A site made largely of β-strands poses an awkward chemical problem: a binder has to cover exposed hydrophobic side chains while accommodating the polar and charged groups among them. Here that site belonged to a ParB/Sulfiredoxin domain-containing protein from Alphaproteobacteria, and the binder was a 113-residue nanobody. All structures and binding outcomes were computed, with no experiments behind them.

Target sequence: MQTLKIKRYRVPVIGLQKHVDPLKGRLWGCDAITEAEIRTAVAARQFETEAWDSASANLQGPSGRDFHIRRVAHFVESGLPNDKHSIQLDLQRQPDGSEIGVMNGNHRIAAAIVRGDAHVEALLYVWDRVDISRLLPGAVET

Starting nanobody: QVQLQESGGGLVQPGGSLRLSCAASGTIDGNNALGWYRQAPGKERELVASILPGGRIHYAESVEGRFTISRDNVKNTLYLQMNSLKPEDTAMYYCRDILEGSWGQGTQVTVSS

Co-folded model of the target and the binder:
């Protein structure tokens, strides 16, 4: 019998980075994005404030790179929302072999990295026999 | 709070098909975690199929290849297409917003000769 529980955690960014690296661009099909590019966009006030899914555009590939920069810059400037839909993590093995999938929140994770945040709030989707303390040392249920 | 209403259950012969629908009163979008659960007499509710944020779909082993979960964000409706039904699929089927914990009222599926 397969079970799924959804739990809210405060997750150390350093530990999360071992599993997730949105700035490398692979998930978006674009060249890696640098912190300097994000900070340049912030300084120029180049923000994308619309939610990804409400834009309805297919933003995969090199043509979407500037959107992703502006979206990350938005969260760097405004801070990460603390609501139940912010960052959502799937704690099971992914097709690419990683142990954590990001179902929502890649831009916010990237922003937390750029900001130097110690933690992010996340909803963890916890399947049977997952050891949270092994995958995300220091994560605390909130 | 999202309110959920299931429909489409009924009596069907083994090998038959049914399509369950779950109408939501609130907005369903890509950030919802939605699922179908079932409860057979004397058993606990079990997850049958889920569609999670980012479009991730999971099925229980017992239904994989036979059942298909889908959603229509325009109609705010979650579907479960059930093919090749077996007597052990007999249960009350519930739609759920897994993140908020909301349940529908349930729709009975009975697979019997």
């Amino acid at each position: 019998m397969q079970t799924l529980k959804i739990k809210r955690y405060r997750v150390p960014v350093i530990g999360l980075q071992k599993h997730v690296d949105p700035l490398k661009g692979r998930l978006w099909g674009c060249d890696a994005i640098t912190e300097a590019e994000i900070r340049t966009a912030v300084a120029a006030r180049q923000f994308e404030t619309e939610a990804w899914d409400s834009a309805s555009a297919n933003l995969q590939g090199p043509s979407g790179r500037d959107f992703h920069i502006r979206r990350v810059a938005h969260f760097v400037e405004s801070g990460l929302p603390n609501d139940k839909h912010s960052i959502q993590l799937d704690l099971q093995r992914q097709p690419d072999g990683s142990e954590i999938g990001v179902m929502n929140g890649n831009h916010r994770i990237a922003a937390a990295i750029v900001r130097g945040d110690a933690h992010v709030e996340a909803l963890l989707y916890v399947w049977d026999r997952v050891d949270i303390s092994r995958l995300l040392p220091g994560a605390v249920e909130t | 709070q999202v309110q959920l209403q299931e429909s489409g259950g009924g009596l069907v012969q083994p090998g038959g098909s049914l399509r369950l629908s779950c109408a939501a009163s609130g907005t369903i979008d890509g950030n919802n975690a939605l699922g179908w659960y079932r409860q057979a007499p004397g058993k606990e509710r079990e997850l049958v199929a889920s569609i999670l944020p980012g479009g991730r779909i999971h099925y229980a082993e017992s239904v994989e290849g036979r059942f298909t979960i889908s959603r229509d964000n325009v109609k705010n409706t979650l579907y479960l297409q059930m093919n090749s039904l077996k007597p052990e699929d007999t249960a009350m089927y519930y739609c759920r917003d897994i993140l908020e914990g909301s349940w529908g009222q349930g729709t009975q599926v009975t697979v019997s000769s």

Numbering runs sequentially along each chain, without an antibody scheme. In the starting model, the binder's CDR1 placed Asn31 against target His85, with a hydrogen bond to Asn104, and Ala33 against Tyr125. In CDR2, Leu52 and Pro53 covered target Met103 and Tyr125, Arg56 formed a salt bridge with Asp90, and His58 lay on Trp127. In CDR3, Ile98 and Leu99 met target Ile6, and Glu100 paired with Lys84. Each design was made from the best one so far, called the parent sequence.

## Design 1: position 99

With leucine 99 to isoleucine, the nanobody was predicted to bind less readily. The CDR3 leucine had touched target Ile6, His85 and Leu123. Isoleucine branches closer to the backbone, which may have disturbed that fit, but the model was too uncertain to show how. Leucine stayed.

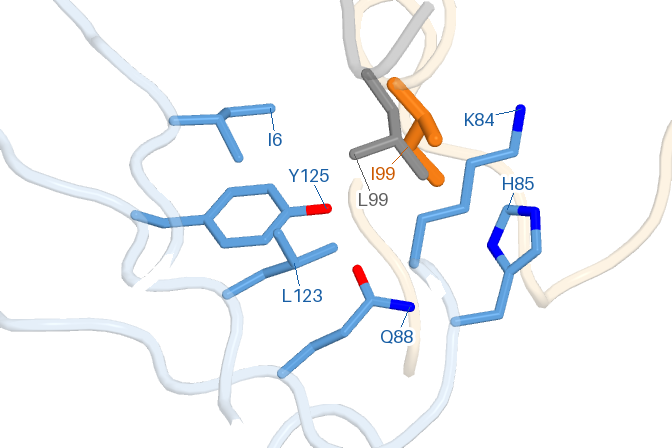
Leucine 99 to isoleucine, overlaid on the parent pose, with the old side chain gray, the new one orange and target residues, including Ile6, His85 and Leu123, blue. Each close-up shows one of several predicted models, with close polar atoms joined by dashes; the discussion ignores those that don't recur across predictions.

## Design 2: positions 32, 50 and 98

With asparagine 32 to serine, serine 50 to alanine and isoleucine 98 to methionine in place, the modelled binder appeared to outbind the parent sequence. Position 32 in CDR1 had no lasting target contact either way, and position 50 in CDR2 gave up a faint touch on target Trp127. Residue 98 switched from target Ile6 to Leu4, while binder Leu99 lost Leu123. Flexible methionine may have suited this hydrophobic patch, although no mutation was tested alone. All three were carried forward.

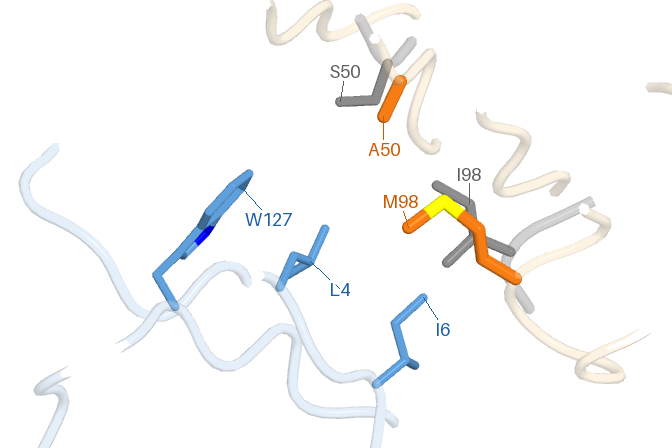
Isoleucine 98 to methionine and serine 50 to alanine, with target Leu4, Ile6 and Trp127.

## Design 3: positions 52, 53 and 58

Under leucine 52 to tyrosine, proline 53 to valine and histidine 58 to tyrosine, predicted binding was severely impaired. The original CDR2 residues had covered target Leu4, Gln88, Met103, Tyr125 and Trp127, whereas the variant could not be placed reliably. Added bulk or the loss of proline's rigidity could have been responsible, and the set was dropped.

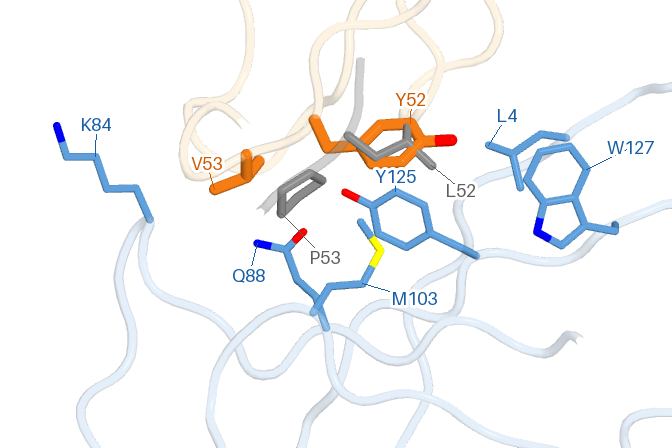
Leucine 52 to tyrosine and proline 53 to valine, near target Leu4, Met103 and Tyr125.

## Design 4: position 98

Relative to the parent sequence, methionine 98 to phenylalanine was expected to bind far worse. Methionine had rested on target Leu4, and no trustworthy arrangement emerged for its replacement. A rigid ring may have been harder to accommodate than a flexible chain. Methionine remained.

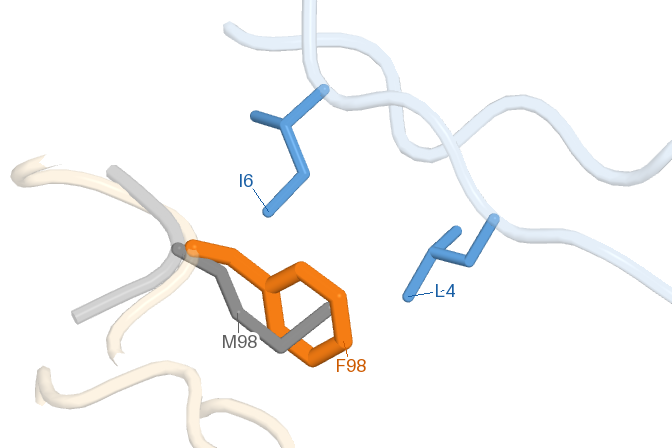
Methionine 98 to phenylalanine, with target Leu4 and Ile6.

## Design 5: position 99

The mutation leucine 99 to isoleucine was tried on the current parent sequence, and a large predicted gain followed. Leucine had been touching target Ile6 and His85. Isoleucine held Ile6 and exchanged His85 for Leu123, a more natural partner for an aliphatic side chain. Binder Asn31 also gained a backbone hydrogen bond to target Gln88, and the mutation was kept.

The same substitution had hurt in design 1, so its value evidently depended on the three mutations acquired since. Neighbouring Met98 was a plausible, unproven cause.

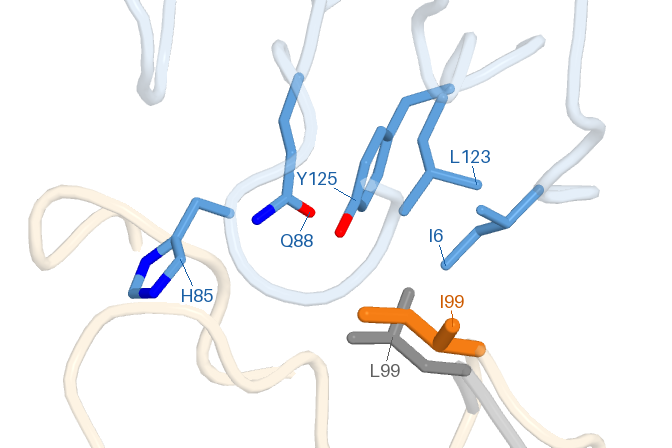
Leucine 99 to isoleucine, near target Ile6, His85 and Leu123.

## Design 6: position 31

When asparagine 31 to leucine went in, the parent sequence was roughly matched in predicted binding. This CDR1 residue traded its hydrogen bond to target Asn104 for packing against His85 and Asn104, while its backbone bond to Gln88 survived. Elsewhere, binder Met98 gained target Ile6 and binder Pro53 lost Gln88. The gains and losses apparently cancelled, and asparagine stayed.

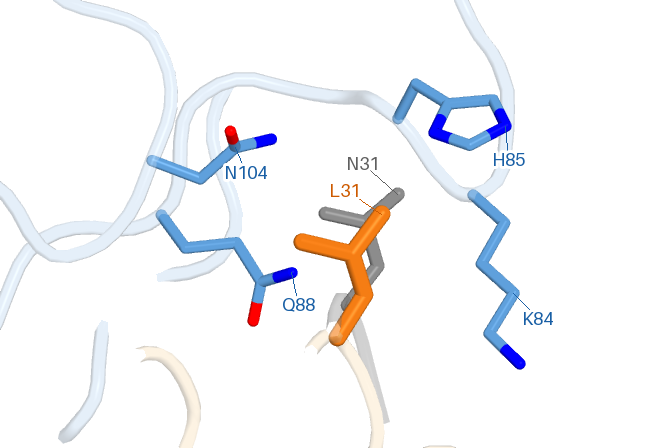
Asparagine 31 to leucine, near target His85, Gln88 and Asn104.

## Design 7: positions 53, 54 and 57

Carrying proline 53 to alanine, glycine 54 to arginine and isoleucine 57 to leucine, the nanobody was predicted to bind about as before. Ala53 retained target Met103 but lost Gln88 and Tyr125. Arg54 reached target Asn104, where glycine had only grazed Met103, and position 57 still made no steady contact. Binder Ala33 also left Tyr125, and Arg56 lost its hydrogen bond to target Gln94. The new arginine contact may have offset these losses, but nothing was carried forward.

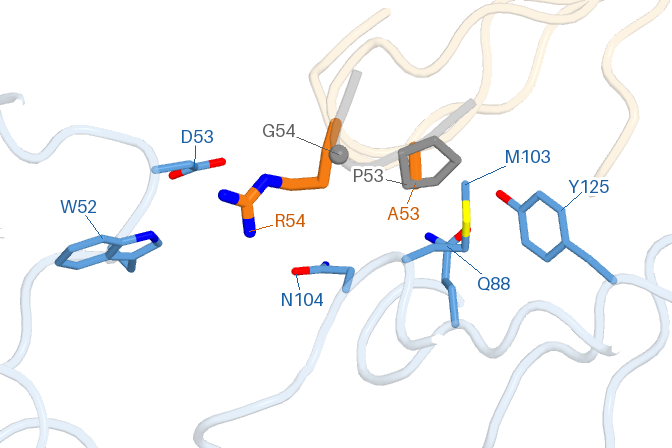
Proline 53 to alanine and glycine 54 to arginine, near target Met103, Asn104 and Tyr125.

## Design 8: position 99

With isoleucine 99 to histidine in place, computed binding fell far below that of the parent sequence. The complex was too uncertain to read, but a polar ring was probably a poor substitute for an aliphatic group against target Ile6 and Leu123. Isoleucine was retained.

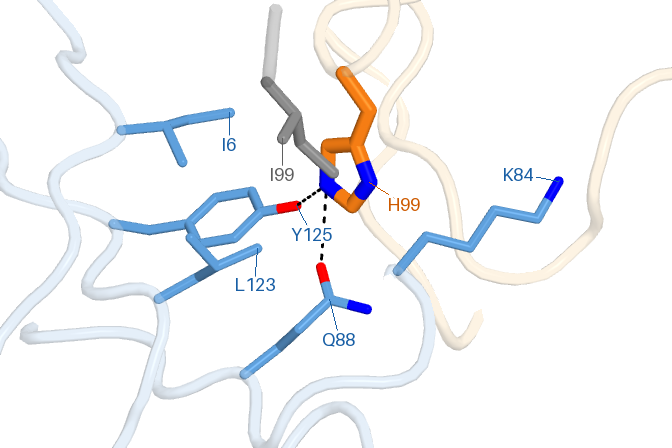
Isoleucine 99 to histidine, near target Ile6, Leu123 and Tyr125.

## Design 9: position 54

Predicted binding under glycine 54 to alanine was improved. A glancing contact with target Met103 became proper packing. Binder His58 also gained target Gln2, although Leu52 lost Met103 and Pro53 lost Gln88. The added methyl plausibly suited the nonpolar methionine and may have steadied CDR2. This became the parent sequence.

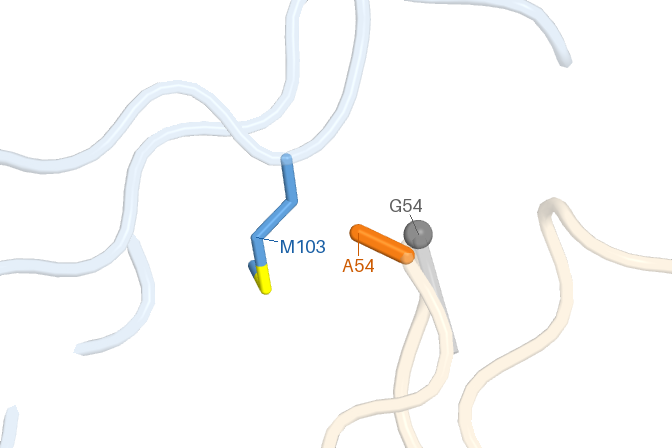
Glycine 54 to alanine, with target Met103.

## Design 10: position 54

Compared with the parent sequence, alanine 54 to proline was expected to bind worse. Proline only brushed target Met103. Binder Leu52 regained that residue, but Arg56 lost its packing against target Asp90 and Met103, and His58 lost Gln2. Proline's restricted backbone may have shifted the loop, and alanine stayed.

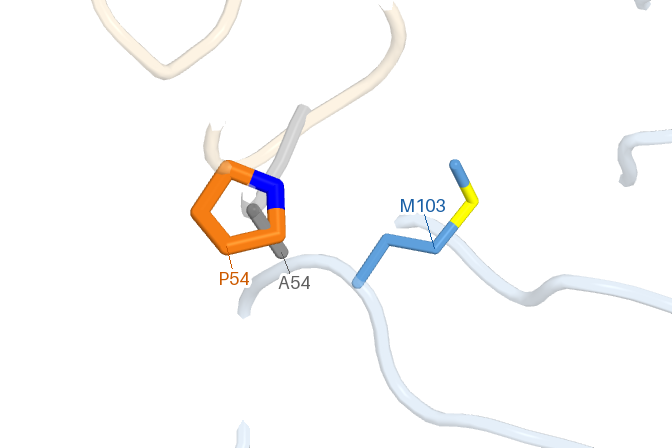
Alanine 54 to proline, with target Met103.

## Design 11: positions 52, 53 and 58

The binder received leucine 52 to phenylalanine, proline 53 to tryptophan and histidine 58 to methionine, and a large predicted impairment followed. The old residues had covered target Gln2, Leu4, Met103, Tyr125 and Trp127, but the new ones had no dependable placement. Crowding by the larger rings was one possible explanation. None of the three was kept.

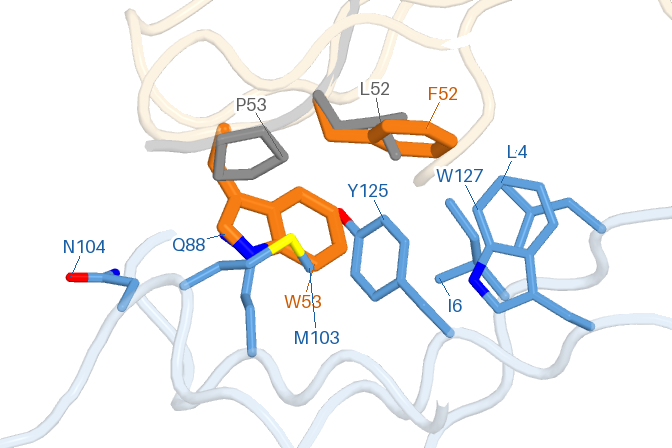
Proline 53 to tryptophan and leucine 52 to phenylalanine, overlaid on the parent pose near target Met103, Tyr125 and Trp127.

## Design 12: position 53

Introducing proline 53 to leucine left the parent sequence as by far the better predicted binder. Proline had sat against target Met103 and Tyr125, and the variant yielded no convincing binding mode. Since alanine had been tolerated within design 7, limited room seemed a likelier explanation than a strict need for proline's ring. The mutation was discarded.

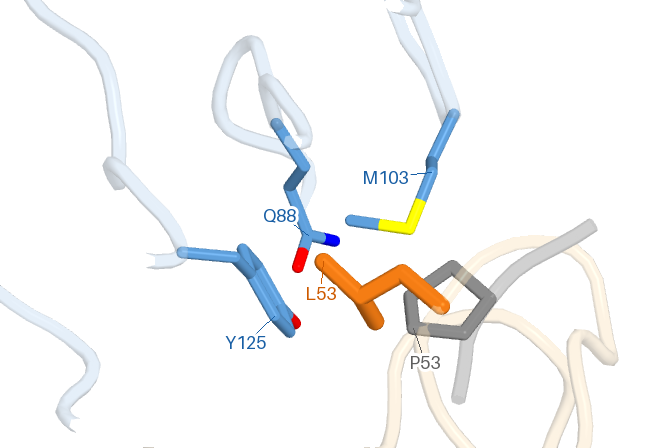
Proline 53 to leucine, overlaid on the parent pose with target Gln88, Met103 and Tyr125.

## Design 13: position 52

After leucine 52 to isoleucine, the modelled nanobody bound less readily. The residue kept target Tyr125 but exchanged Leu4 and Trp127 for Met103. These isomers are similar in size and hydrophobicity, so shape probably made the difference. Leucine remained.

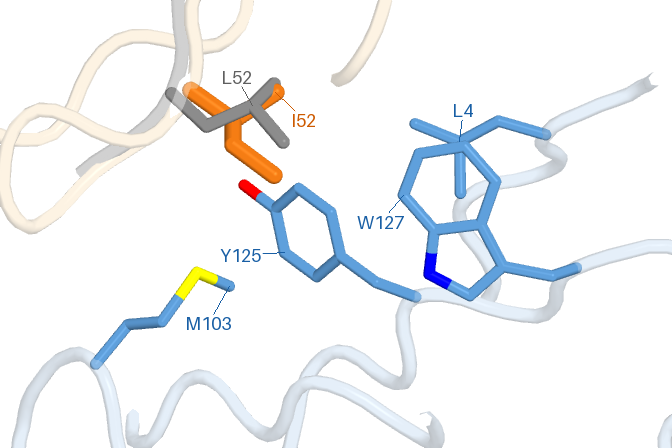
Leucine 52 to isoleucine, with target Leu4, Met103, Tyr125 and Trp127.

## Design 14: positions 31, 56 and 98

With asparagine 31 to glutamine, arginine 56 to tryptophan and methionine 98 to phenylalanine, the binder was predicted to underperform the parent sequence by a wide margin. Gln31 merely skimmed target Gln88, losing asparagine's hydrogen bonds to His85, Gln88 and Asn104. Trp56 lay against target Asp90, Gly101, Val102 and Met103 and hydrogen-bonded to Asp90, but the salt bridge and the Gln94 bond were gone. Phe98 still reached target Leu4.

Framework Tyr37 and Arg45 picked up the target's N-terminus, while binder Ala33, Leu52 and Ala54 lost Tyr125, Trp127 and Met103, respectively. The new packing apparently could not repay these losses, though no single mutation could be blamed. The set was dropped.

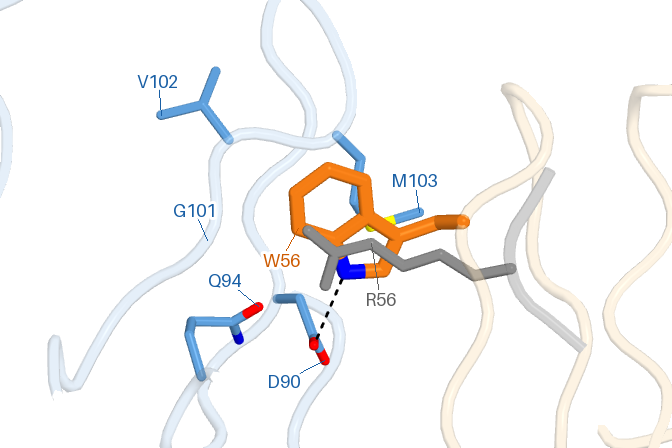
Arginine 56 to tryptophan, near target Asp90, Gln94 and Met103.

## Design 15: position 27

Under threonine 27 to asparagine, predicted binding was preserved. This CDR1 position went from a marginal contact with target Lys84 to a backbone hydrogen bond with it. A peripheral bond competes with water and may have added little. Threonine stayed.

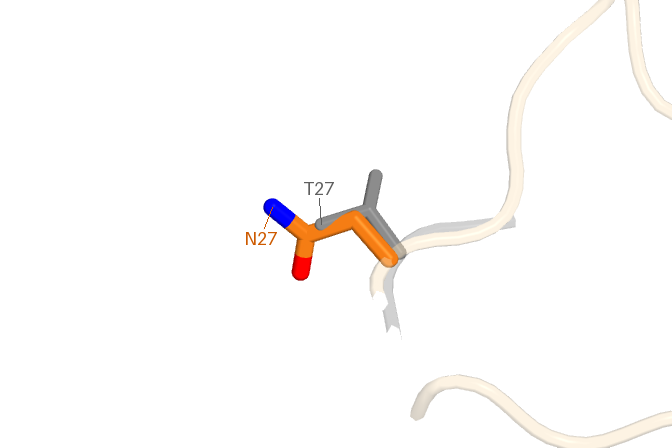
Threonine 27 to asparagine, with no target residue near enough to be drawn.

## What the predictions favored

The best sequence came from design 9. It had a confidently modelled interface and was predicted to bind far better than the start. It carried asparagine 32 to serine, serine 50 to alanine, glycine 54 to alanine, isoleucine 98 to methionine and leucine 99 to isoleucine.

Final nanobody: QVQLQESGGGLVQPGGSLRLSCAASGTIDGNSALGWYRQAPGKERELVAAILPAGRIHYAESVEGRFTISRDNVKNTLYLQMNSLKPEDTAMYYCRDMIEGSWGQGTQVTVSS

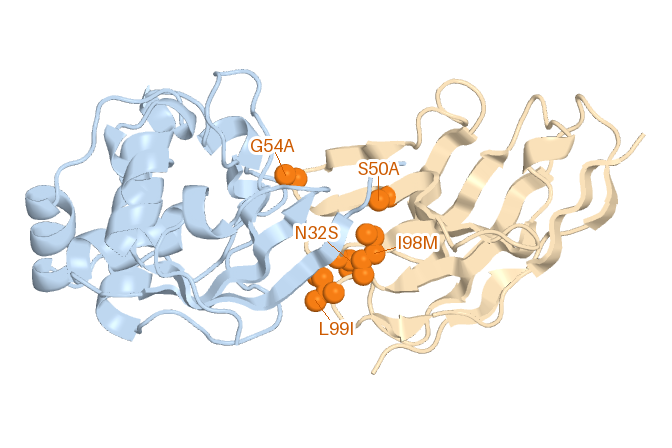
The final complex, with the target pale blue, the binder pale orange and side chains that differ from the start as orange spheres.

The predictions favored modestly sized, well-fitted nonpolar side chains over the target's strands. Binder Leu52 covered target Leu4, Tyr125 and Trp127, while compact Ala33, Pro53 and Ala54 fitted around Tyr125 and Met103. In CDR3, flexible Met98 met target Leu4, and Ile99 met Ile6 and Leu123. Polar partners completed the interface, with binder Asn31 bonding to target His85, Gln88 and Asn104, and positively charged Arg56 to Asp90 and Gln94.

They disfavored isoleucine at binder position 52, leucine at 53, proline at 54, phenylalanine at 98 and histidine at 99, as well as the combinations that put larger aromatic rings into CDR2. Their preference for isoleucine at 99 appeared only after other residues had changed, so a rejected mutation can deserve another try in a new parent sequence.